# Side-chain changes in a nanobody against an alpha-D-phosphohexomutase domain

The surface covered by the binder comprised exposed strands, an adjoining loop and one face of a helix. It belonged to a bacterial alpha-D-phosphohexomutase C-terminal domain-containing protein, of which the sequence here may be a single domain. The binder was a 126-residue nanobody (VHH).

Target sequence: MLLRRIEEEYGPKGNVTKIDGLSVSFDDWRFNLRKSNTEPVIRLNVESRHNDALMRQKTEELLAKIVR

Starting binder sequence: QVQLQESGGGLVQAGGSLRLSCAASGGNFSNWTMAWFRQAPGKAREFAAGILMISGTTDYEDSVKGRFTISRDNAKNTMYLQMNSLKPEDTAVYYCAATREVLLRIGKRASDYDYWGKGTQVTVSS

Modelled complex:
């Protein structure tokens, strides 16, 4: 549901791995999105190659899509 | 190296106020989740308040709602806890906790957080 929706939007644009939730890698940034095993907590990690502005932009972008 | 340093603890009379600070160093913390946990004598460490550094979204343990306010200053990589209307049952060591992930529905278990400060003592006398 959430992971599938996010994968459908971002997956075609990057390299998808699903070992621990949904991971998508792009040339200059990546994210991992996964659910906690024991609580209704969603974990989002966003990283970039020395580009803090990009990291913040993509974090805000993904949060808006996760929350709707 | 990520390091968390708490300050602002001390002794205060019931009804008084304290402001705790947690200075984070060793990275950019603007998309991290940070929280305050507290541990009273003989009790487990428990969540008090948490904040998403990116958005400022907060959550509180029920017994501190309306009395405690968590906030942050991303330019300083610093999180704060304003504690008002303090009660003797607020006496505890207060710990700063952090993780590099955004935890939606802010994580309230200690195991949700990877980095911890040494703690600062808050003592509220009656």

Numbering runs sequentially along each chain and follows no antibody scheme. All structures and effects on binding were computed from models of the interface, and none was measured.

In the starting model, the binder's CDR1 and CDR2 loops rested on the target helix, between D52 and E60. CDR3 ran along the target strand from I42 to N45, reaching helix residues L63 and I66 and the loop from T38 to V41. Each variant carried one change in CDR3 and was compared with the baseline, the best design up to that point.

## D to S at position 112

With D to S at position 112, predicted binding went up. The binder's aspartate had formed a salt bridge with target R43 but also lay near the like charge of target E39. Serine gave up the bridge and hydrogen-bonded to E39, as did the backbone of binder K108 and R109, while binder L103 lost contact with target V41. In this setting, a neutral hydroxyl may have let the loop settle against E39. The variant became the baseline.

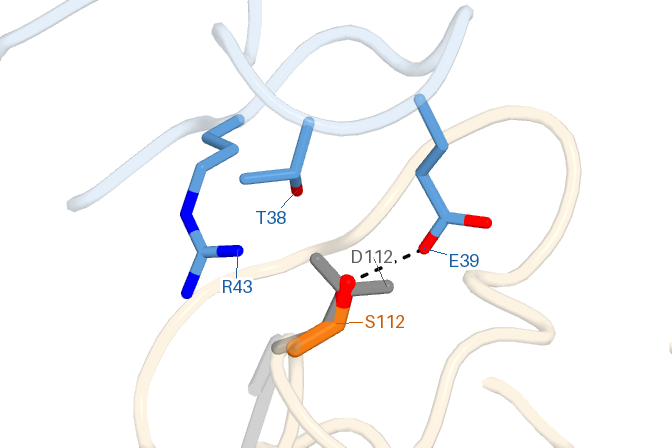
D to S at position 112 with target T38, E39 and R43, showing the old side chain in gray, the new one in orange and target residues in blue. These views use one predicted model apiece and draw its polar contacts as dashes; the text counts only contacts that most of the models share.

## E to H at position 101

The result for E to H at position 101 was likely worse binding. Glutamate had formed salt bridges with target R34 and R43 and lain against R43, L44 and N45. Histidine hydrogen-bonded to R43 and still touched it and N45, but the bridges and the L44 contact disappeared. A largely neutral ring was probably a poor substitute for a negative charge between arginines. The change was dropped.

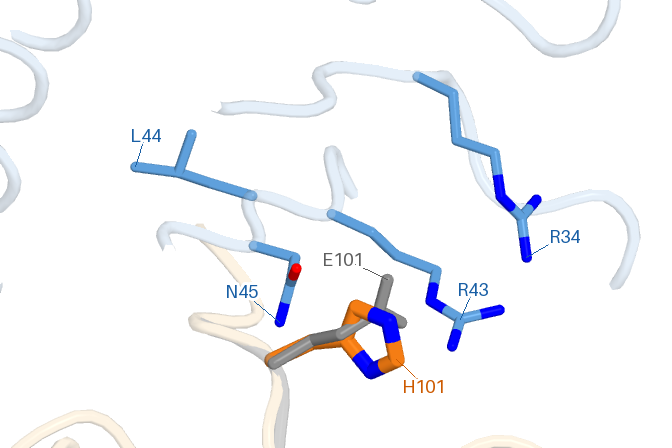
E to H at position 101 with target R34, R43, L44 and N45.

## V to F at position 102

When V to F at position 102 was introduced, modelled binding weakened sharply. Valine had rested on target L63, its backbone hydrogen-bonded to that of target L44. Phenylalanine kept these interactions and added packing against L44, and binder S111 reached target T38. The added contacts did not explain the loss, although the ring may have been too bulky for the space between strand and helix. Valine stayed.

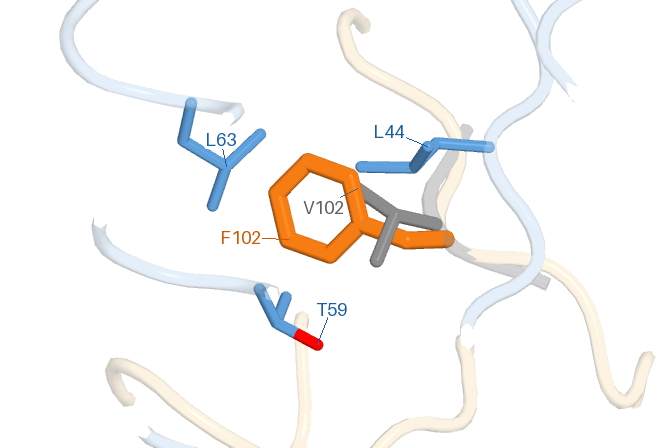
V to F at position 102 with target L44, T59 and L63.

## V to W at position 102

Against the baseline, V to W at position 102 was predicted to bind far more weakly. Tryptophan also preserved the backbone bond and lay against target L44 and L63. Binder N28 gained contact with target D52, but binder L104 came away from L63. Both aromatic results suggested that a large side chain here disturbed the seating of CDR3, and the change was discarded.

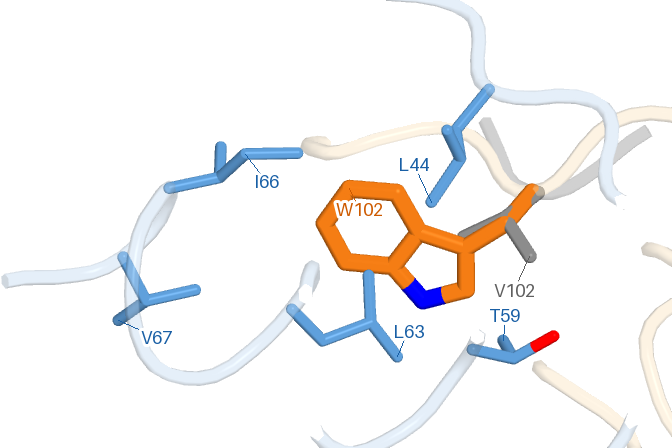
V to W at position 102 with target L44, T59, L63, I66 and V67.

## I to Y at position 106

Computed binding, given I to Y at position 106, stayed about level. Isoleucine had only grazed target V41, and tyrosine grazed V41 and E39, while binder V102 lost its contact with target L63. The position seemed too peripheral for a larger side chain to add much. The baseline was unchanged.

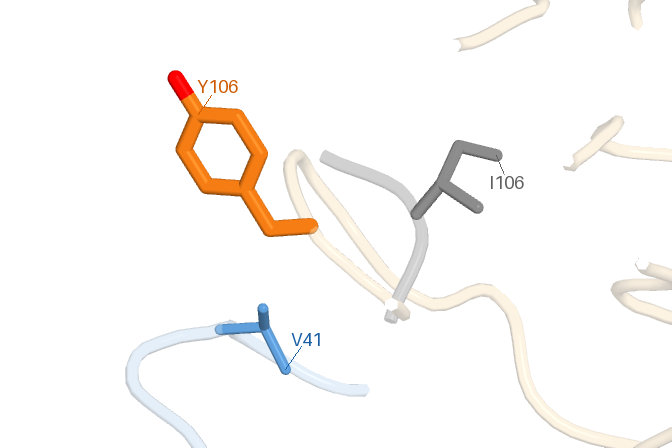
I to Y at position 106 with target V41.

## L to F at position 103

For L to F at position 103, predicted binding went down steeply. Leucine had lain against target R43, whose long side chain offers a partly nonpolar surface. Phenylalanine touched both R43 and V41, but binder L104 lost its hold on target L63. The ring may have gained its own contact by displacing this neighbor. Leucine was retained.

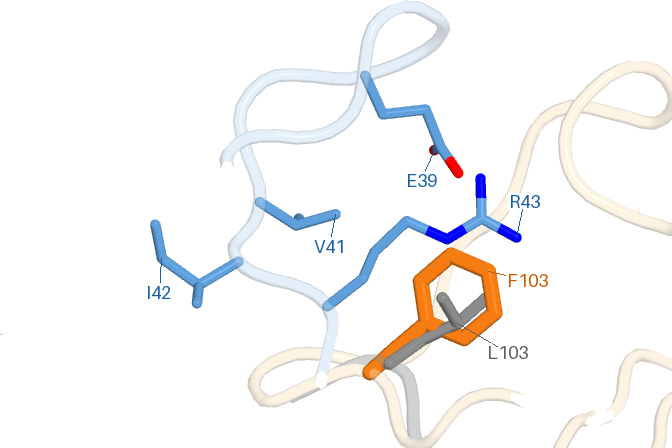
L to F at position 103 with target E39, V41, I42 and R43.

## S to N at position 111

With S to N at position 111, predicted binding barely moved. Serine and asparagine each made only glancing contact with target T38, so the longer polar side chain apparently found no useful partner. The change was not kept.

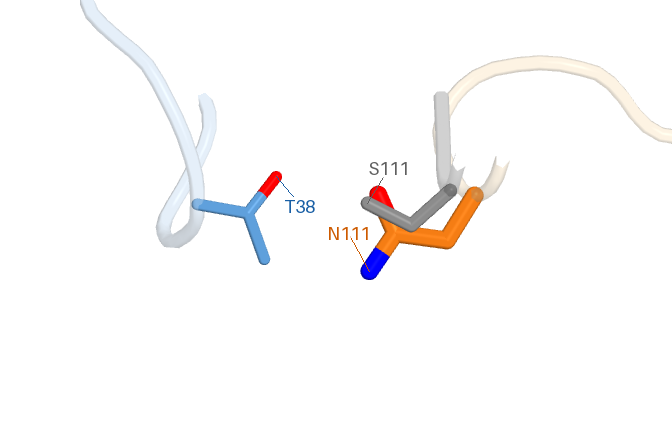
S to N at position 111 with target T38.

## R to V at position 105

The verdict on R to V at position 105 was likely no change in binding. Valine, like arginine, merely brushed target P40 and V41, and binder N28 gained contact with target D52. The arginine's length and charge therefore appeared to contribute little. The baseline stood.

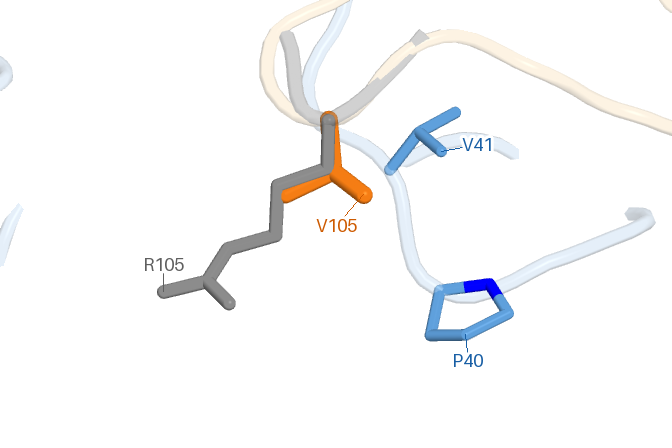
R to V at position 105 with target P40 and V41.

## T to V at position 99

When T to V at position 99 was introduced, modelled binding improved. Neither residue did more than skim target R43, but the backbone of the adjacent binder R100 gained a hydrogen bond to target N45. Valine resembles threonine with a methyl in place of the hydroxyl, and it may have acted indirectly by adjusting the base of CDR3. This variant, which also carried S112, became the baseline.

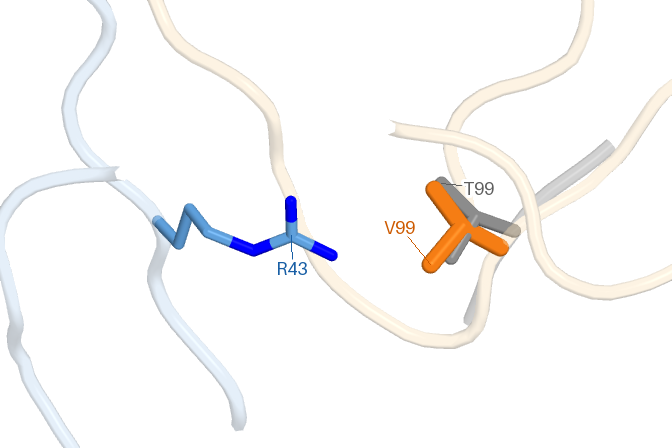
T to V at position 99 with target R43.

## K to R at position 108

Compared with the baseline, K to R at position 108 was predicted to be about equivalent. Both residues hydrogen-bonded to target E39 through the binder's backbone, which probably made the choice of basic side chain unimportant. Binder S30 lost contact with target R56 at little apparent cost. Lysine stayed.

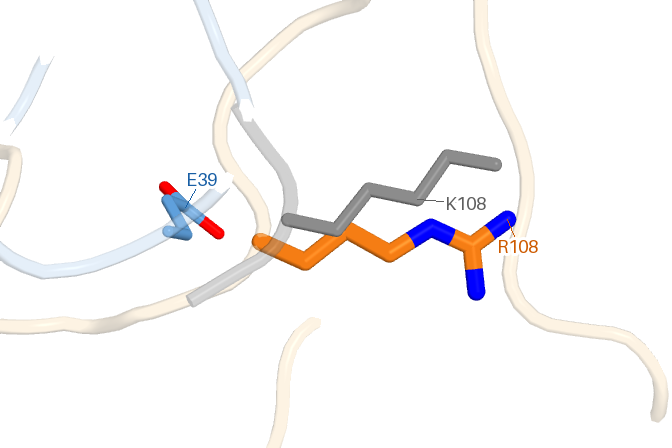
K to R at position 108 with target E39.

## L to W at position 103

Computed binding, given L to W at position 103, dropped sharply. Tryptophan lay against target R43 as leucine had, but binder L104 lost target L63, and binder S30 and I54 lost target R56. As with phenylalanine, the bulk seemed to pull the binder away from the helix, here over a wider area. The change was discarded.

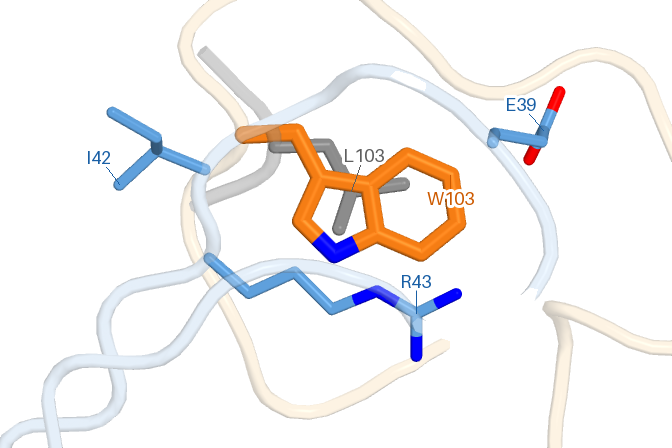
L to W at position 103 with target E39, I42 and R43.

## R to Q at position 100

For R to Q at position 100, predicted binding held steady. Glutamine preserved the hydrogen bond from the binder's backbone to target N45, suggesting that the positive charge was dispensable. Arginine remained in the baseline.

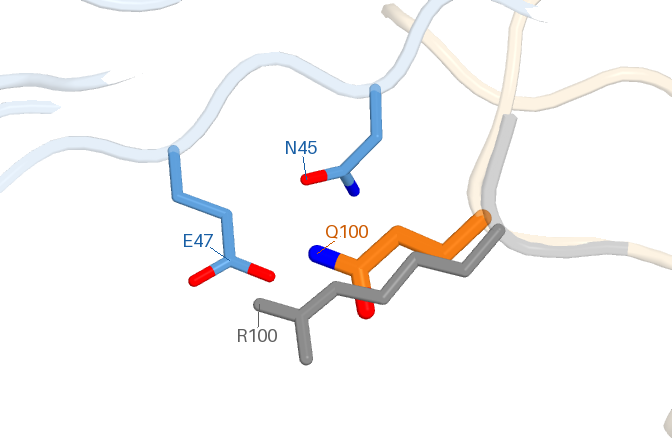
R to Q at position 100 with target N45 and E47.

## R to P at position 105

With R to P at position 105, predicted binding rose. Where arginine had only brushed target P40 and V41, proline sat against V41, although binder L104 lost its side-chain contact with target I42. Since valine had made no difference in an earlier baseline, nonpolar character alone was an unlikely cause. The proline ring restricts the backbone and may have held the loop in a suitable shape. The variant became the baseline, carrying V99, P105 and S112.

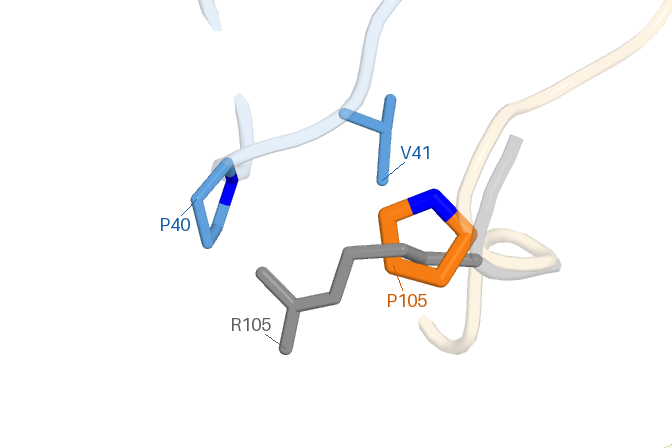
R to P at position 105 with target P40 and V41.

## V to T at position 102

The result for V to T at position 102 was likely unchanged binding. Threonine kept the backbone pairing with target L44 and the contact with L63. It has nearly the shape of valine, so, taken with the aromatic variants, it suggested that size mattered more here than strict hydrophobicity. Valine was retained.

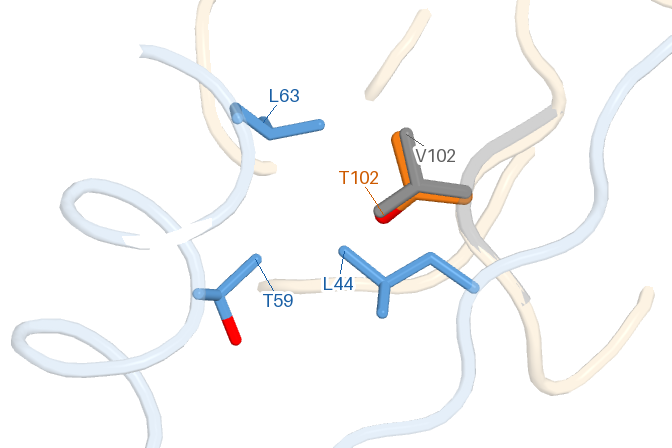
V to T at position 102 with target L44, T59 and L63.

## E to K at position 101

When E to K at position 101 was introduced, modelled binding weakened. Lysine still touched target R43 but placed a positive charge beside it. The salt bridges to R34 and R43 vanished, along with the contacts to L44 and N45 and the bond from the binder's R100 backbone to N45. Like histidine, lysine lacked the negative charge this patch appeared to favor, and the change was dropped.

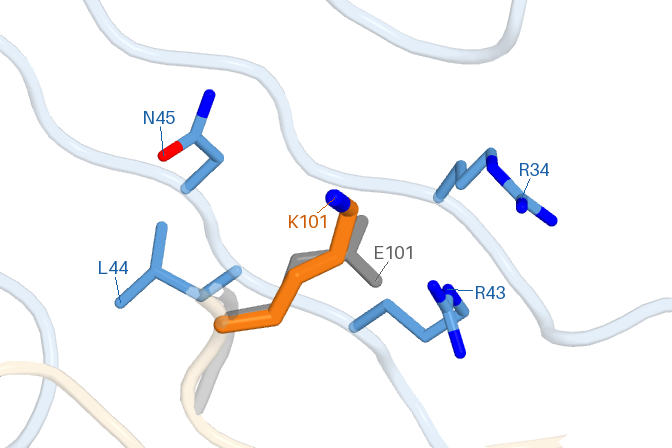
E to K at position 101 with target R34, R43, L44 and N45.

## R to K at position 109

Against the baseline, R to K at position 109 was predicted to bind about equally well. Lysine reproduced both the backbone hydrogen bond to target E39 and the packing against it, so either long, basic side chain seemed adequate. The baseline was unchanged.

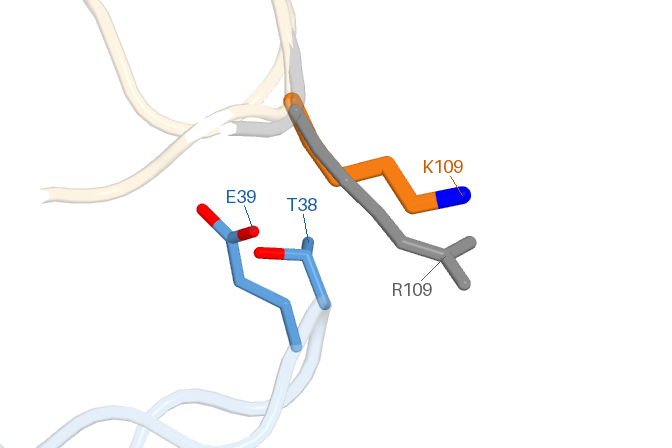
R to K at position 109 with target T38 and E39.

## S to D at position 112

Computed binding, given S to D at position 112, stayed roughly level. Restoring aspartate removed the serine's hydrogen bond to target E39, kept a backbone bond to target R43 and recovered the salt bridge with R43. Binder R109 gained a salt bridge to E39, but the K108 and R109 backbone bonds to E39 were lost, as was the contact of binder L104 with target I66.

These exchanges may have cancelled out. The earlier advantage of serine thus seemed to depend on the rest of the loop, which now included V99 and P105. Serine stayed.

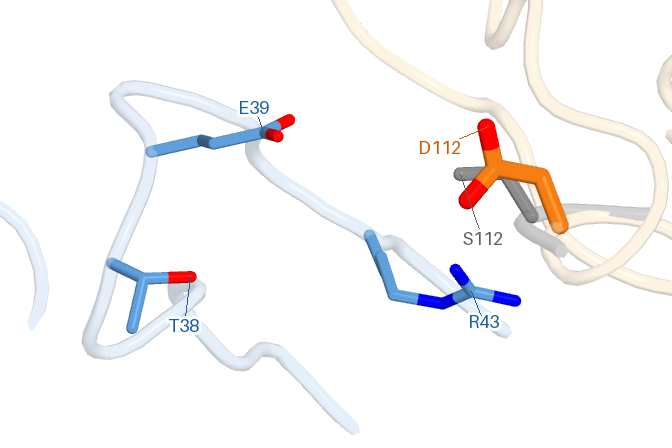
S to D at position 112 with target T38, E39 and R43.

## E to D at position 101

For E to D at position 101, predicted binding was essentially unchanged. The shorter aspartate kept the salt bridges to target R34 and R43 and still lay against R43. It no longer touched target L44 or N45, and the backbone of binder S112 lost its bond to R43. Set beside histidine and lysine, this pointed to charge as more important than reach. Glutamate was retained.

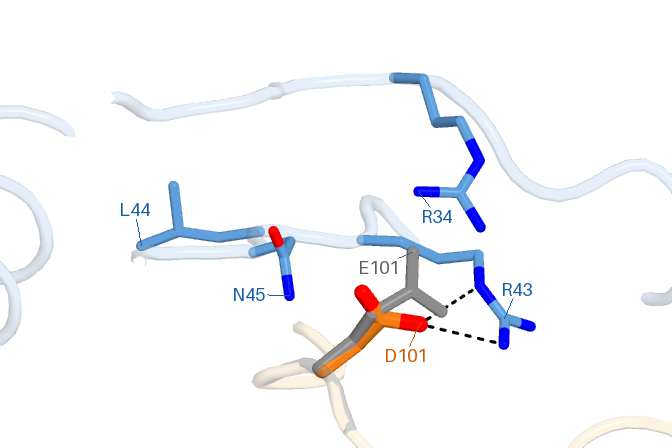
E to D at position 101 with target R34, R43, L44 and N45.

## The final design

The best design combined D to S at position 112, T to V at position 99 and R to P at position 105. It was predicted to bind far better than the starting nanobody, and its interface was modelled with confidence.

Final binder sequence: QVQLQESGGGLVQAGGSLRLSCAASGGNFSNWTMAWFRQAPGKAREFAAGILMISGTTDYEDSVKGRFTISRDNAKNTMYLQMNSLKPEDTAVYYCAAVREVLLPIGKRASSYDYWGKGTQVTVSS

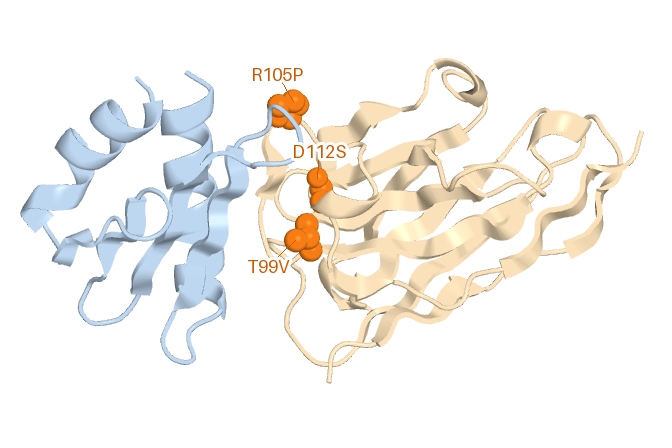
The whole final complex, with the target in pale blue, the binder in pale orange and side chains that differ from the start as orange spheres.

## What the predictions favored on this target

The modelled interface centered on binder positions 101 to 104, with the backbones of V102 and L104 paired to those of target L44 and I42. The predictions favored an acid, E or D, at 101 to meet target R34 and R43, a small branched residue, V or T, at 102 against target L63, and leucine at 103 against R43. Binder L104 covered target L63 and I66, while N28, N31 and I54 lay along the helix. These four were never varied, so their preferences remained untested.

Around that core, the predictions favored valine at binder position 99 and proline at 105, next to target V41. Serine at 112 suited target E39, although aspartate did about as well in the final loop. Positions 100, 108 and 109, which bonded to the target through their backbones, tolerated the replacements tried, as did the peripheral positions 106 and 111.

The changes to avoid were histidine or lysine in place of the acid at 101 and, above all, large aromatic residues at 102 or 103, which sharply lowered predicted binding even when they added contacts.